# A minibinder against a DUF192 domain-containing protein

The binder covers two stretches of a DUF192 domain-containing protein from Prosthecochloris. One is a hydrophobic strand near the N-terminus. The other is an exposed strand edge, flanked by loops and a short helix, that mixes aromatic and charged side chains. All structures and outcomes here are predictions from models, and none has been checked by experiment.

Target sequence: MSKTLPAFLLFLTSLFSEPHPVQCCDQKPSDEYEQWTIIASGDTLDVEVPLHEEGRSKGLMWRNKLGADEGMLFIFMNPGQLKFWMKNTFIPLDIAFINKQNIIINIEHMLRINNDSLLYSSDKPAKMALEVNAGWFKTHGVMEGDTLTILKNQGKKQN

Starting binder, 89 residues: DLDDEDRAARYFRFYSYYDEDGNHVREAEIGGLRITLIHDPEVDITDEDREEFEEQADEAVREAAEQAPGVSEEEIRAAVDELFEELQQ

Folding the sequences together gives this model.
């Protein structure tokens, strides 16, 4: 006998382009980054922007240092609640969650390095997240509710 | 054996929307995986549905852990549970 439609469906998909371990045809774009500029309260950040999910998932893991006015900008296709942690991350960081109008939603201080139990969450759906060295936002007078100017550089193209 | 460094996750991401058929779609992204829960909001969640969820969640966590070895089963299960928790609100 045919059963009724289930109340829900639960399933997994891979965010990587191919399940095959060998890179596909043209190239594997998984670690490509662009370099952009952010202006916050009149001060400049130089940010890496991961173009693909592999780069976003990795983030600043395993890095030994981050230049004083450098950061990483995470950009997502659609706004959503973001939760970050400091797994495999050895640089103390602050994070700003940013909406699609380039306005900082909230700032969190991620000071417990190499920690996989504390989650730092956006207070509202965020389109982006910006990681900088711990203390950078305070030192430069950048606060929740501030609007960032985000300038695309002439970024790297896929090979 | 997958390289844990290449599959580890810095973030969980949660979002929801309604599809063209009016189903509520909730998604969690972790470790290069997307876990999707789809629910017809006109269908009530019963105790039997909760039992079904537990079985599917166990299977989903096991499958996801095989694909993303840098993410613990506890972390994956928490993401799956959050999707279902939103269903009940």
């Amino acid at each position: 006998m045919s059963k009724t439609l289930p109340a829900f469906l639960l399933f997994l998909t891979s965010l990587f382009s191919e399940p095959h371990p060998v890179q596909c045809c043209d190239q594997k774009p998984s670690d490509e980054y662009e370099q952009w500029t952010i202006i916050a309260s009149g001060d400049t950040l130089d940010v890496e922007v991961p173009l693909h999910e592999e780069g976003r998932s990795k983030g600043l893991m395993w890095r030994n240092k981050l230049g004083a006015d450098e950061g990483m900008l995470f950009i997502f296709m659609n706004p959503g609640q973001l939760k970050f942690w400091m797994k495999n991350t050895f640089i103390p960081l602050d994070i700003a969650f940013i909406n699609k109008q380039n306005i900082i939603i909230n700032i969190e201080h991620m000071l417990r390095i190499n920690n996989d139990s504390l989650l730092y969450s956006s207070d509202k759906p965020a389109k982006m997240a910006l990681e900088v060295n711990a203390g950078w936002f305070k030192t430069h007078g950048v606060m929740e509710g501030d609007t960032l100017t985000i300038l695309k550089n002439q970024g790297k193209k896929q090979n | 054996d997958l390289d844990d460094e290449d599959r580890a996750a810095r973030y969980f991401r949660f979002y929801s929307y309604y599809d063209e058929d009016g189903n509520h779609v909730r998604e969690a992204e972790i470790g290069g995986l997307r876990i999707t829960l789809i629910h017809d909001p006109e269908v009530d969640i019963t105790d039997e549905d909760r039992e079904e969820f537990e079985e599917q969640a166990d299977e989903a966590v096991r499958e996801a852990a095989e694909q993303a070895p840098g993410v613990s089963e506890e972390e994956i299960r928490a993401a799956v549970d959050e999707l279902f928790e939103e269903l009940q609100q």

The binder's first strand pairs with target Gln81 to Trp85, and its third with target Leu9 to Leu15. Every edit is on the binder. Each mutant is built from and compared with the reference, the best design so far.

## The first strand and nearby loops

For the p.Ala9Leu mutant, the interface with the target is predicted to bind no differently. Binder residue 9 hydrogen-bonds to target Trp85 through its backbone, which leucine does as well as alanine. The larger side chain finds no steady partner, and the edit is dropped.

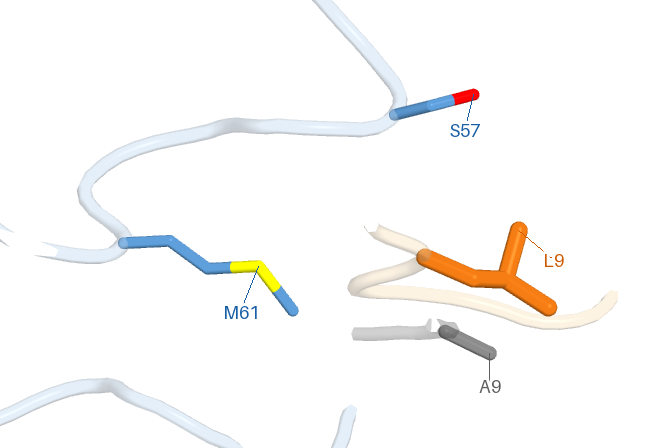
p.Ala9Leu near target Ser57 and Met61, with the old side chain gray, the new one orange and target residues blue, as in all close-ups. In every panel, a dashed line is a polar contact in that particular model; a bond that most other predictions lack is treated as absent in the text.

With p.Val71Asp on the binder, modelled binding is flat against the reference. Valine only grazes target Lys87, whereas aspartate forms a salt bridge with it. However, the new charge lies near target Asp116, and binder Phe12 loses contact with target Trp85. These effects may cancel, and valine stays.

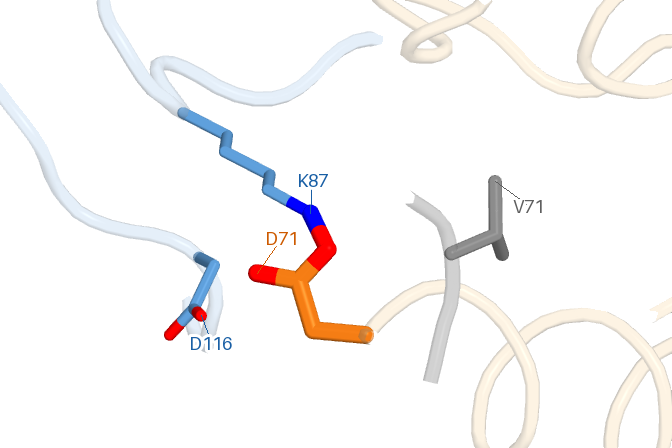
p.Val71Asp with target Lys87 and Asp116.

The computed binding call for p.Phe14Glu is no change. Glutamate gives up the ring's contact with target Lys83 but retains the backbone pairing with target Gln81. The ring therefore seems dispensable, although the edit earns no place in the reference.

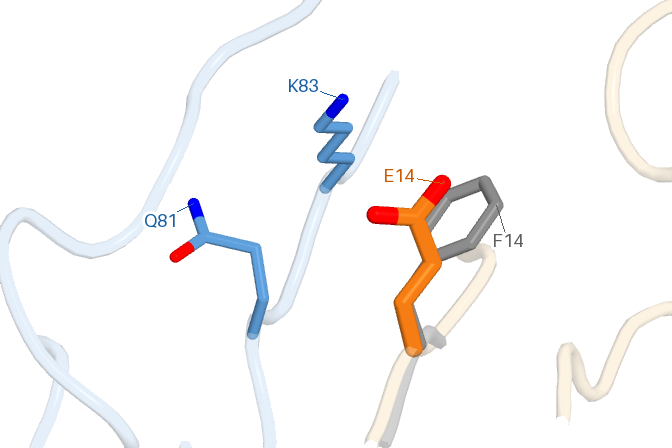
p.Phe14Glu with target Gln81 and Lys83.

In the model, p.Ala9Val + p.Arg10Gln pushes binding far downward, and the mutant cannot be placed reliably on the target. In the reference, binder Arg10 lies against target Met61 and Phe84, hydrogen-bonds to Thr89 and the Trp85 backbone, and forms a salt bridge with Glu131. Shorter, uncharged glutamine probably cannot reproduce this network, though the branched valine may also contribute. Neither edit is kept.

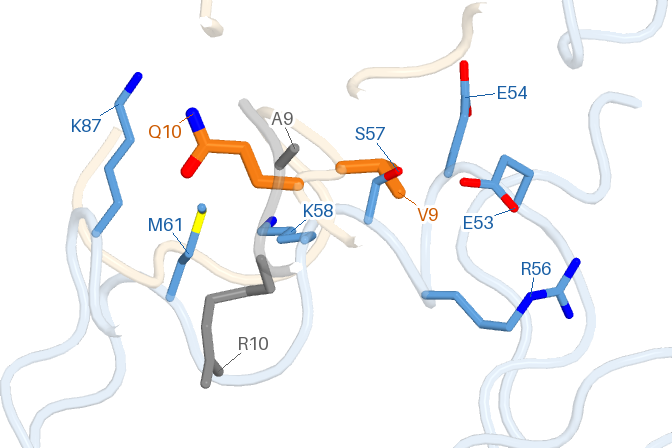
p.Ala9Val + p.Arg10Gln laid onto the earlier design's pose, near target Arg56, Ser57, Met61 and Lys87.

The p.Tyr11Asn + p.Phe53Tyr mutant is predicted to bind far worse, again with no trustworthy placement. In the reference, binder Tyr11 rests among target Arg56, Ser57, Phe76 and Phe84 and hydrogen-bonds to Glu53, while binder Phe53 meets target Phe8. Asparagine is probably too small to fill the tyrosine's site, but the added hydroxyl at position 53 cannot be excluded as a cause. The pair is discarded.

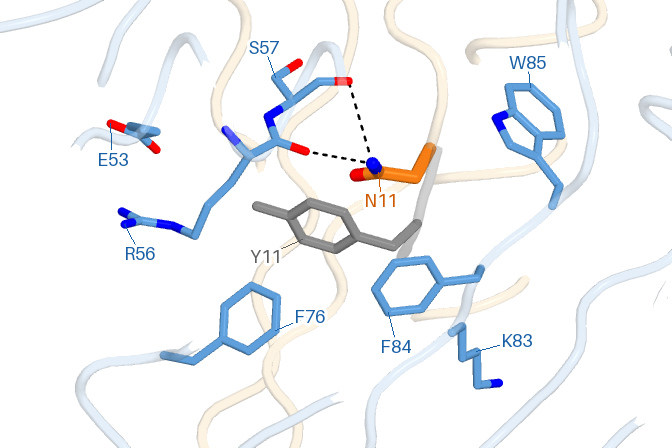
p.Tyr11Asn with target Glu53, Arg56, Ser57, Phe76 and Phe84.

With p.Ala8Leu + p.Phe53Asp, predicted binding is down against the reference. Binder Ala8 sits against target Met61, which the bulkier leucine only brushes. Binder Asp53 still reaches target Phe8, but offers a charge where an aromatic ring stood. Either a poor fit in the loop or a carboxylate in hydrophobic surroundings could be responsible, and both edits are dropped.

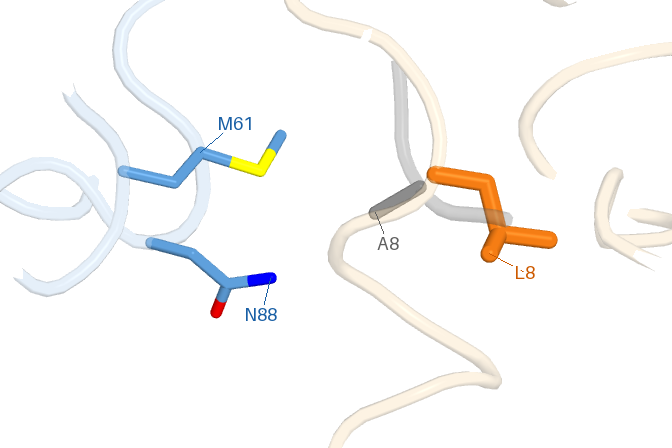
p.Ala8Leu with target Met61 and Asn88.

## Around target Trp85

The computed call for p.Glu75Gln is a gain, and this mutant becomes the reference. Binder Glu75 lies against target Trp85 and forms a salt bridge with Lys87, but is also close to the negative Asp116. Glutamine keeps the tryptophan contact and sheds both charge interactions, while binder Phe12 gains contact with target Leu119. A neutral side chain of the same length seems to suit this mixed-charge patch, even at the cost of a salt bridge.

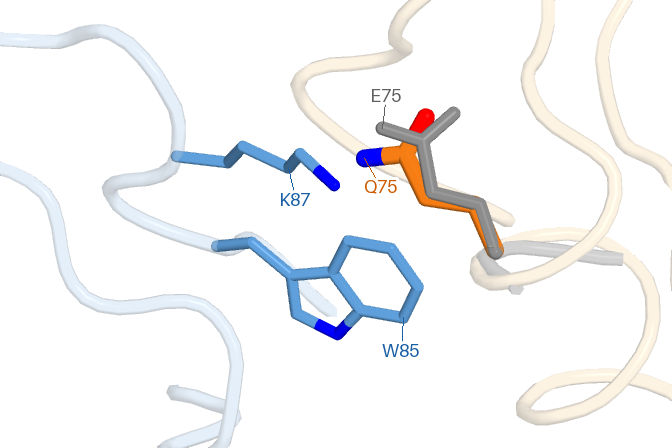
p.Glu75Gln with target Trp85 and Lys87, the old binder laid onto the new pose.

Computationally, p.Ala8Gly + p.Phe12Met pushes binding upward, and both edits are carried forward. Glycine gives up alanine's contacts with target Met61 and Lys87. Methionine preserves the backbone pairing with target Lys83 and the contacts with Lys83, Trp85 and Leu119, and binder Arg13 gains a hydrogen bond to target Asn78. Added flexibility may let the loop and strand settle better, but the contacts do not assign the gain to either edit.

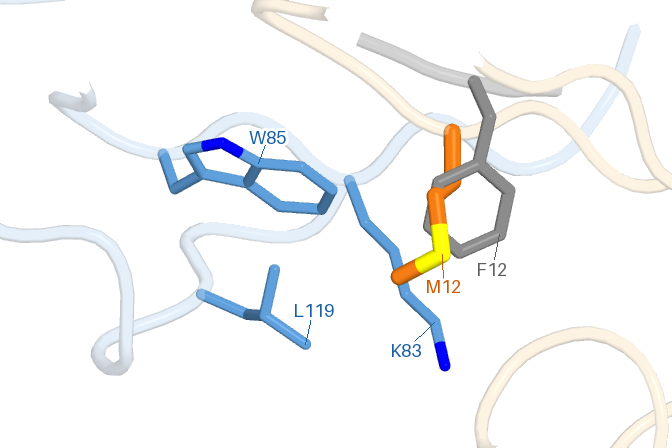
p.Phe12Met with target Lys83, Trp85 and Leu119.

## The target's N-terminal strand

For p.Leu37Val + p.Phe84Leu, the modelled interface binds no differently. Binder residue 37 loses target Phe8 but holds on to Leu10. Binder residue 84, formerly at the fringe of target Phe8, now meets Leu10, as does binder Ala60. Hydrophobic contact appears to be redistributed without net benefit, so the reference stands.

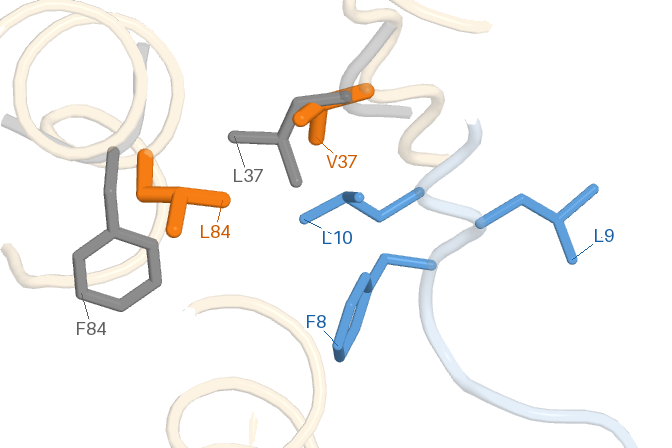
p.Leu37Val + p.Phe84Leu with target Phe8, Leu9 and Leu10.

## Along the target's exposed strand edge

With p.Arg10Pro + p.His39Val, expected binding is down, and the pair is set aside. Proline contacts target Ser57, Met61, Phe74 and Phe84 and retains backbone pairing with Trp85. It loses the backbone bond to target Ser57 and arginine's side-chain bonds, including those to Thr89 and Glu131. Binder residue 39 only skims target Ala7 and Phe8 in either form, so losing the arginine's polar network is the likelier cause.

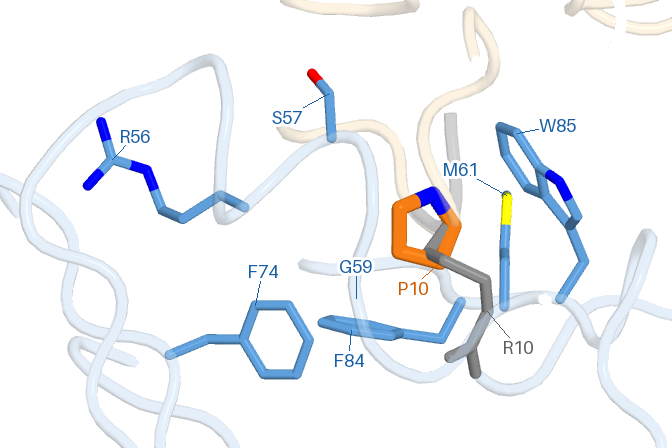
p.Arg10Pro with target Ser57, Met61, Phe74, Phe84 and Trp85.

The predicted call for p.Arg13Glu + p.Phe14Leu is a gain, making this mutant the reference. Glutamate keeps arginine's contacts with target Phe76 and Leu82 but loses its hydrogen bonds to Asn78. Binder Tyr15 now bonds to the backbone of that asparagine and meets target Gly80. Leucine preserves the interactions with target Gln81 and Lys83, and binder Tyr11 switches its hydrogen bond from target Glu53 to Arg56. The strand may be seated better overall, though neither edit is tested alone.

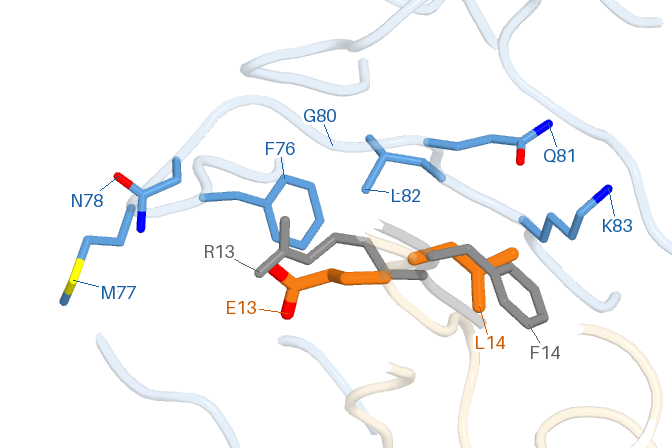
p.Arg13Glu + p.Phe14Leu with target Phe76, Asn78, Gly80, Gln81, Leu82 and Lys83.

In the model, p.His39Met + p.Gln75Arg pushes binding downward, and neither edit is retained. Methionine adds contact with target Phe8, while arginine stays against target Trp85 and hydrogen-bonds to the Asp116 backbone. Elsewhere, binder Tyr11 loses its bond to target Arg56, Met12 loses target Leu119, and Glu13 comes near the like-charged target Glu53. These shifts, perhaps with a positive charge near target Lys87, may outweigh the additions.

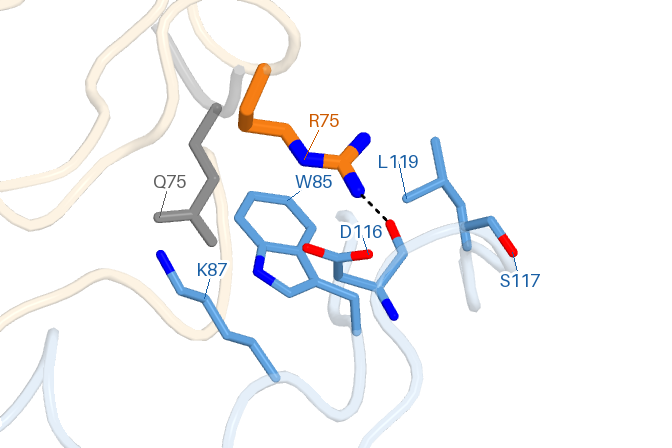
p.Gln75Arg with target Trp85, Lys87, Asp116 and Leu119.

## The binder's helices over the N-terminal strand

The p.Ala60Lys mutant is predicted to bind no differently. Alanine scarcely reaches target Leu10 and Leu12, whereas lysine lies against both, presumably through its hydrocarbon stem. Its charge finds no target partner, and the extra contact brings no evident benefit, so alanine stays.

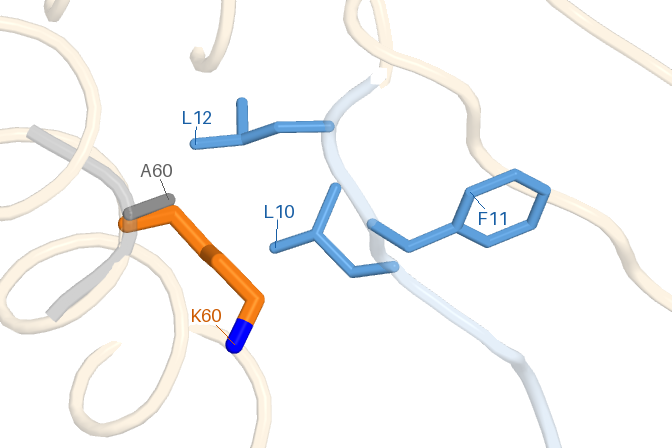
p.Ala60Lys with target Leu10, Phe11 and Leu12.

With p.Phe53Ser + p.Gln67Arg, computed binding is flat, and the reference is unchanged. Serine keeps contact with target Phe8 but loses Leu10, while arginine reaches target Leu12, which glutamine does not. Binder Phe84 now meets target Phe8 and Leu10, possibly compensating for the missing ring. An aromatic residue at binder position 53 thus seems optional in this setting.

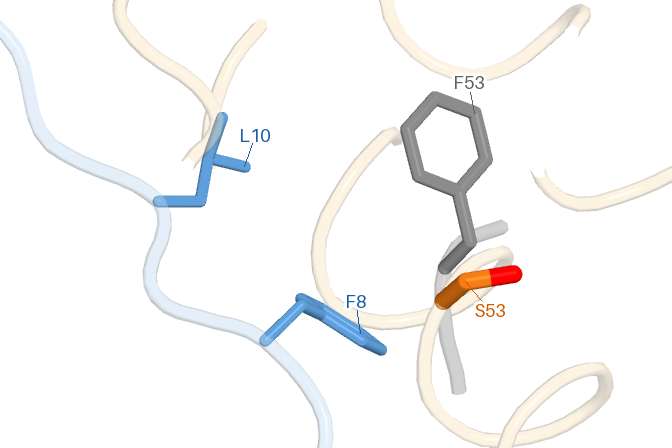
p.Phe53Ser with target Phe8 and Leu10.

The modelled call for p.Ala68Asn + p.Phe84Trp is no change. Binder residue 68 has no lasting target contact in either form. Tryptophan reaches target Phe8, which binder Phe84 does not steadily do in this reference. Extra hydrophobic bulk over this strand again seems to add little, and the edits are dropped.

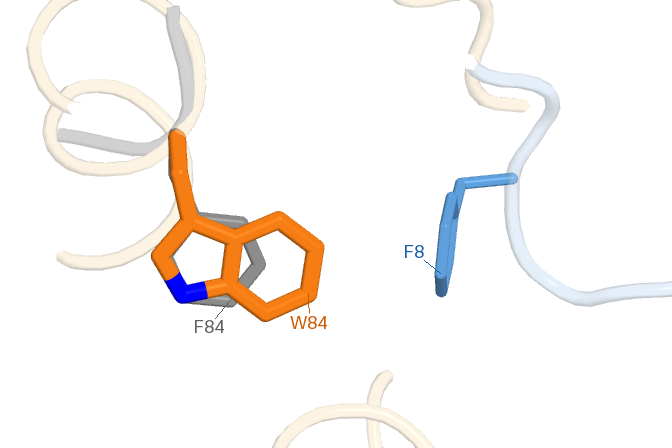
p.Phe84Trp with target Phe8.

## The binder's two pairing strands

Computationally, p.Ala9Phe + p.Leu14Lys pushes binding downward, and the pair is discarded. Phenylalanine gains contact with target Ser57. Lysine keeps the backbone pairing with target Gln81 but places a positive charge beside target Lys83, and binder Tyr15 loses its hold on target Asn78. Repulsion is plausible, since phenylalanine, leucine and glutamate are all tolerated at position 14, but the new ring at position 9 may share the cost.

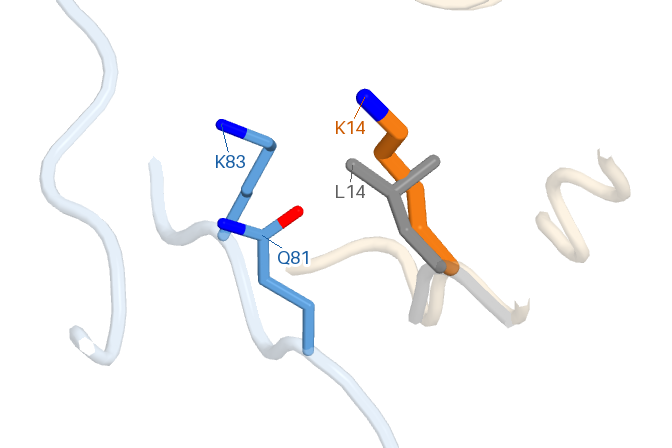
p.Leu14Lys with target Gln81 and Lys83.

For p.Leu37Tyr + p.Gln75Ser, the interface is predicted to bind worse, and neither edit is kept. Tyrosine touches target Phe8 but loses Leu10, and binder Leu33 loses target Leu12. Serine still contacts target Trp85, and binder Asp6 gains a salt bridge with target Lys58. The bulky tyrosine may disturb the hydrophobic layer, or serine may cover the tryptophan less well than glutamine.

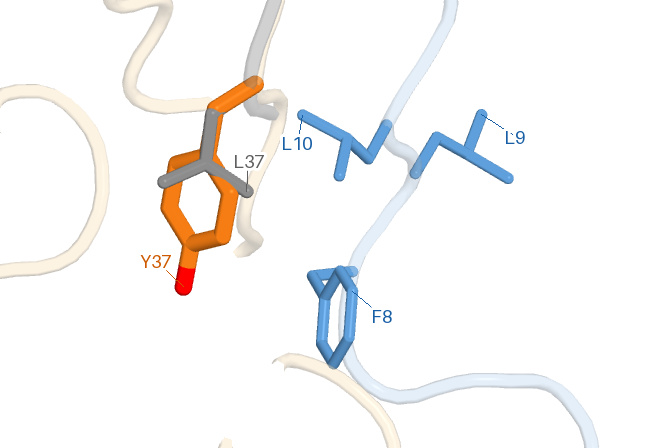
p.Leu37Tyr with target Phe8, Leu9 and Leu10.

## The resulting interface

The best design carries p.Ala8Gly + p.Phe12Met + p.Arg13Glu + p.Phe14Leu + p.Glu75Gln. It is predicted to bind far better than the starting binder, and its interface is modelled with confidence.

Final binder: DLDDEDRGARYMELYSYYDEDGNHVREAEIGGLRITLIHDPEVDITDEDREEFEEQADEAVREAAEQAPGVSEEQIRAAVDELFEELQQ

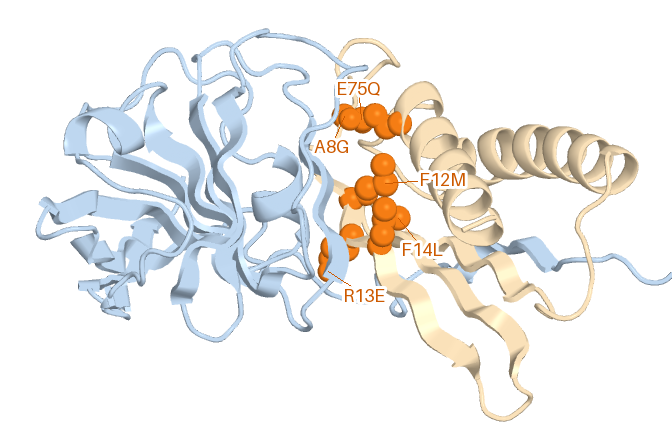
The whole final complex, with the target pale blue, the binder pale orange and side chains that differ from the start as orange spheres.

The predictions favor a binder that pairs backbone to backbone with both target strands, through binder residues 10, 12 and 14 on one side and 32, 34, 36 and 38 on the other. Binder Arg10 appears central, with the length and charge to reach target Thr89 and Glu131. So does Tyr11, whose ring sits against target Phe76 and Phe84. Every mutant replacing either is predicted to bind worse, although each carries a second edit.

Around target Trp85, the models favor neutral glutamine at binder position 75, and methionine at 12 in combination with glycine at 8. Glutamate at 13 and leucine at 14 are favored as a pair, with binder Tyr15 bonding to target Asn78. Over target Phe8 and Leu10, a modest aliphatic side chain at binder position 37 suits the models, and added bulk from the helices brings no predicted gain.

The predictions caution against a positive charge at binder position 14, either charge at 75, and large side chains at 8 or 37, though most of this evidence comes from paired edits. They favor preserving the backbone pairing and the two anchoring side chains over adding salt bridges beside target Lys87, where Asp116 lies close enough to offset the benefit.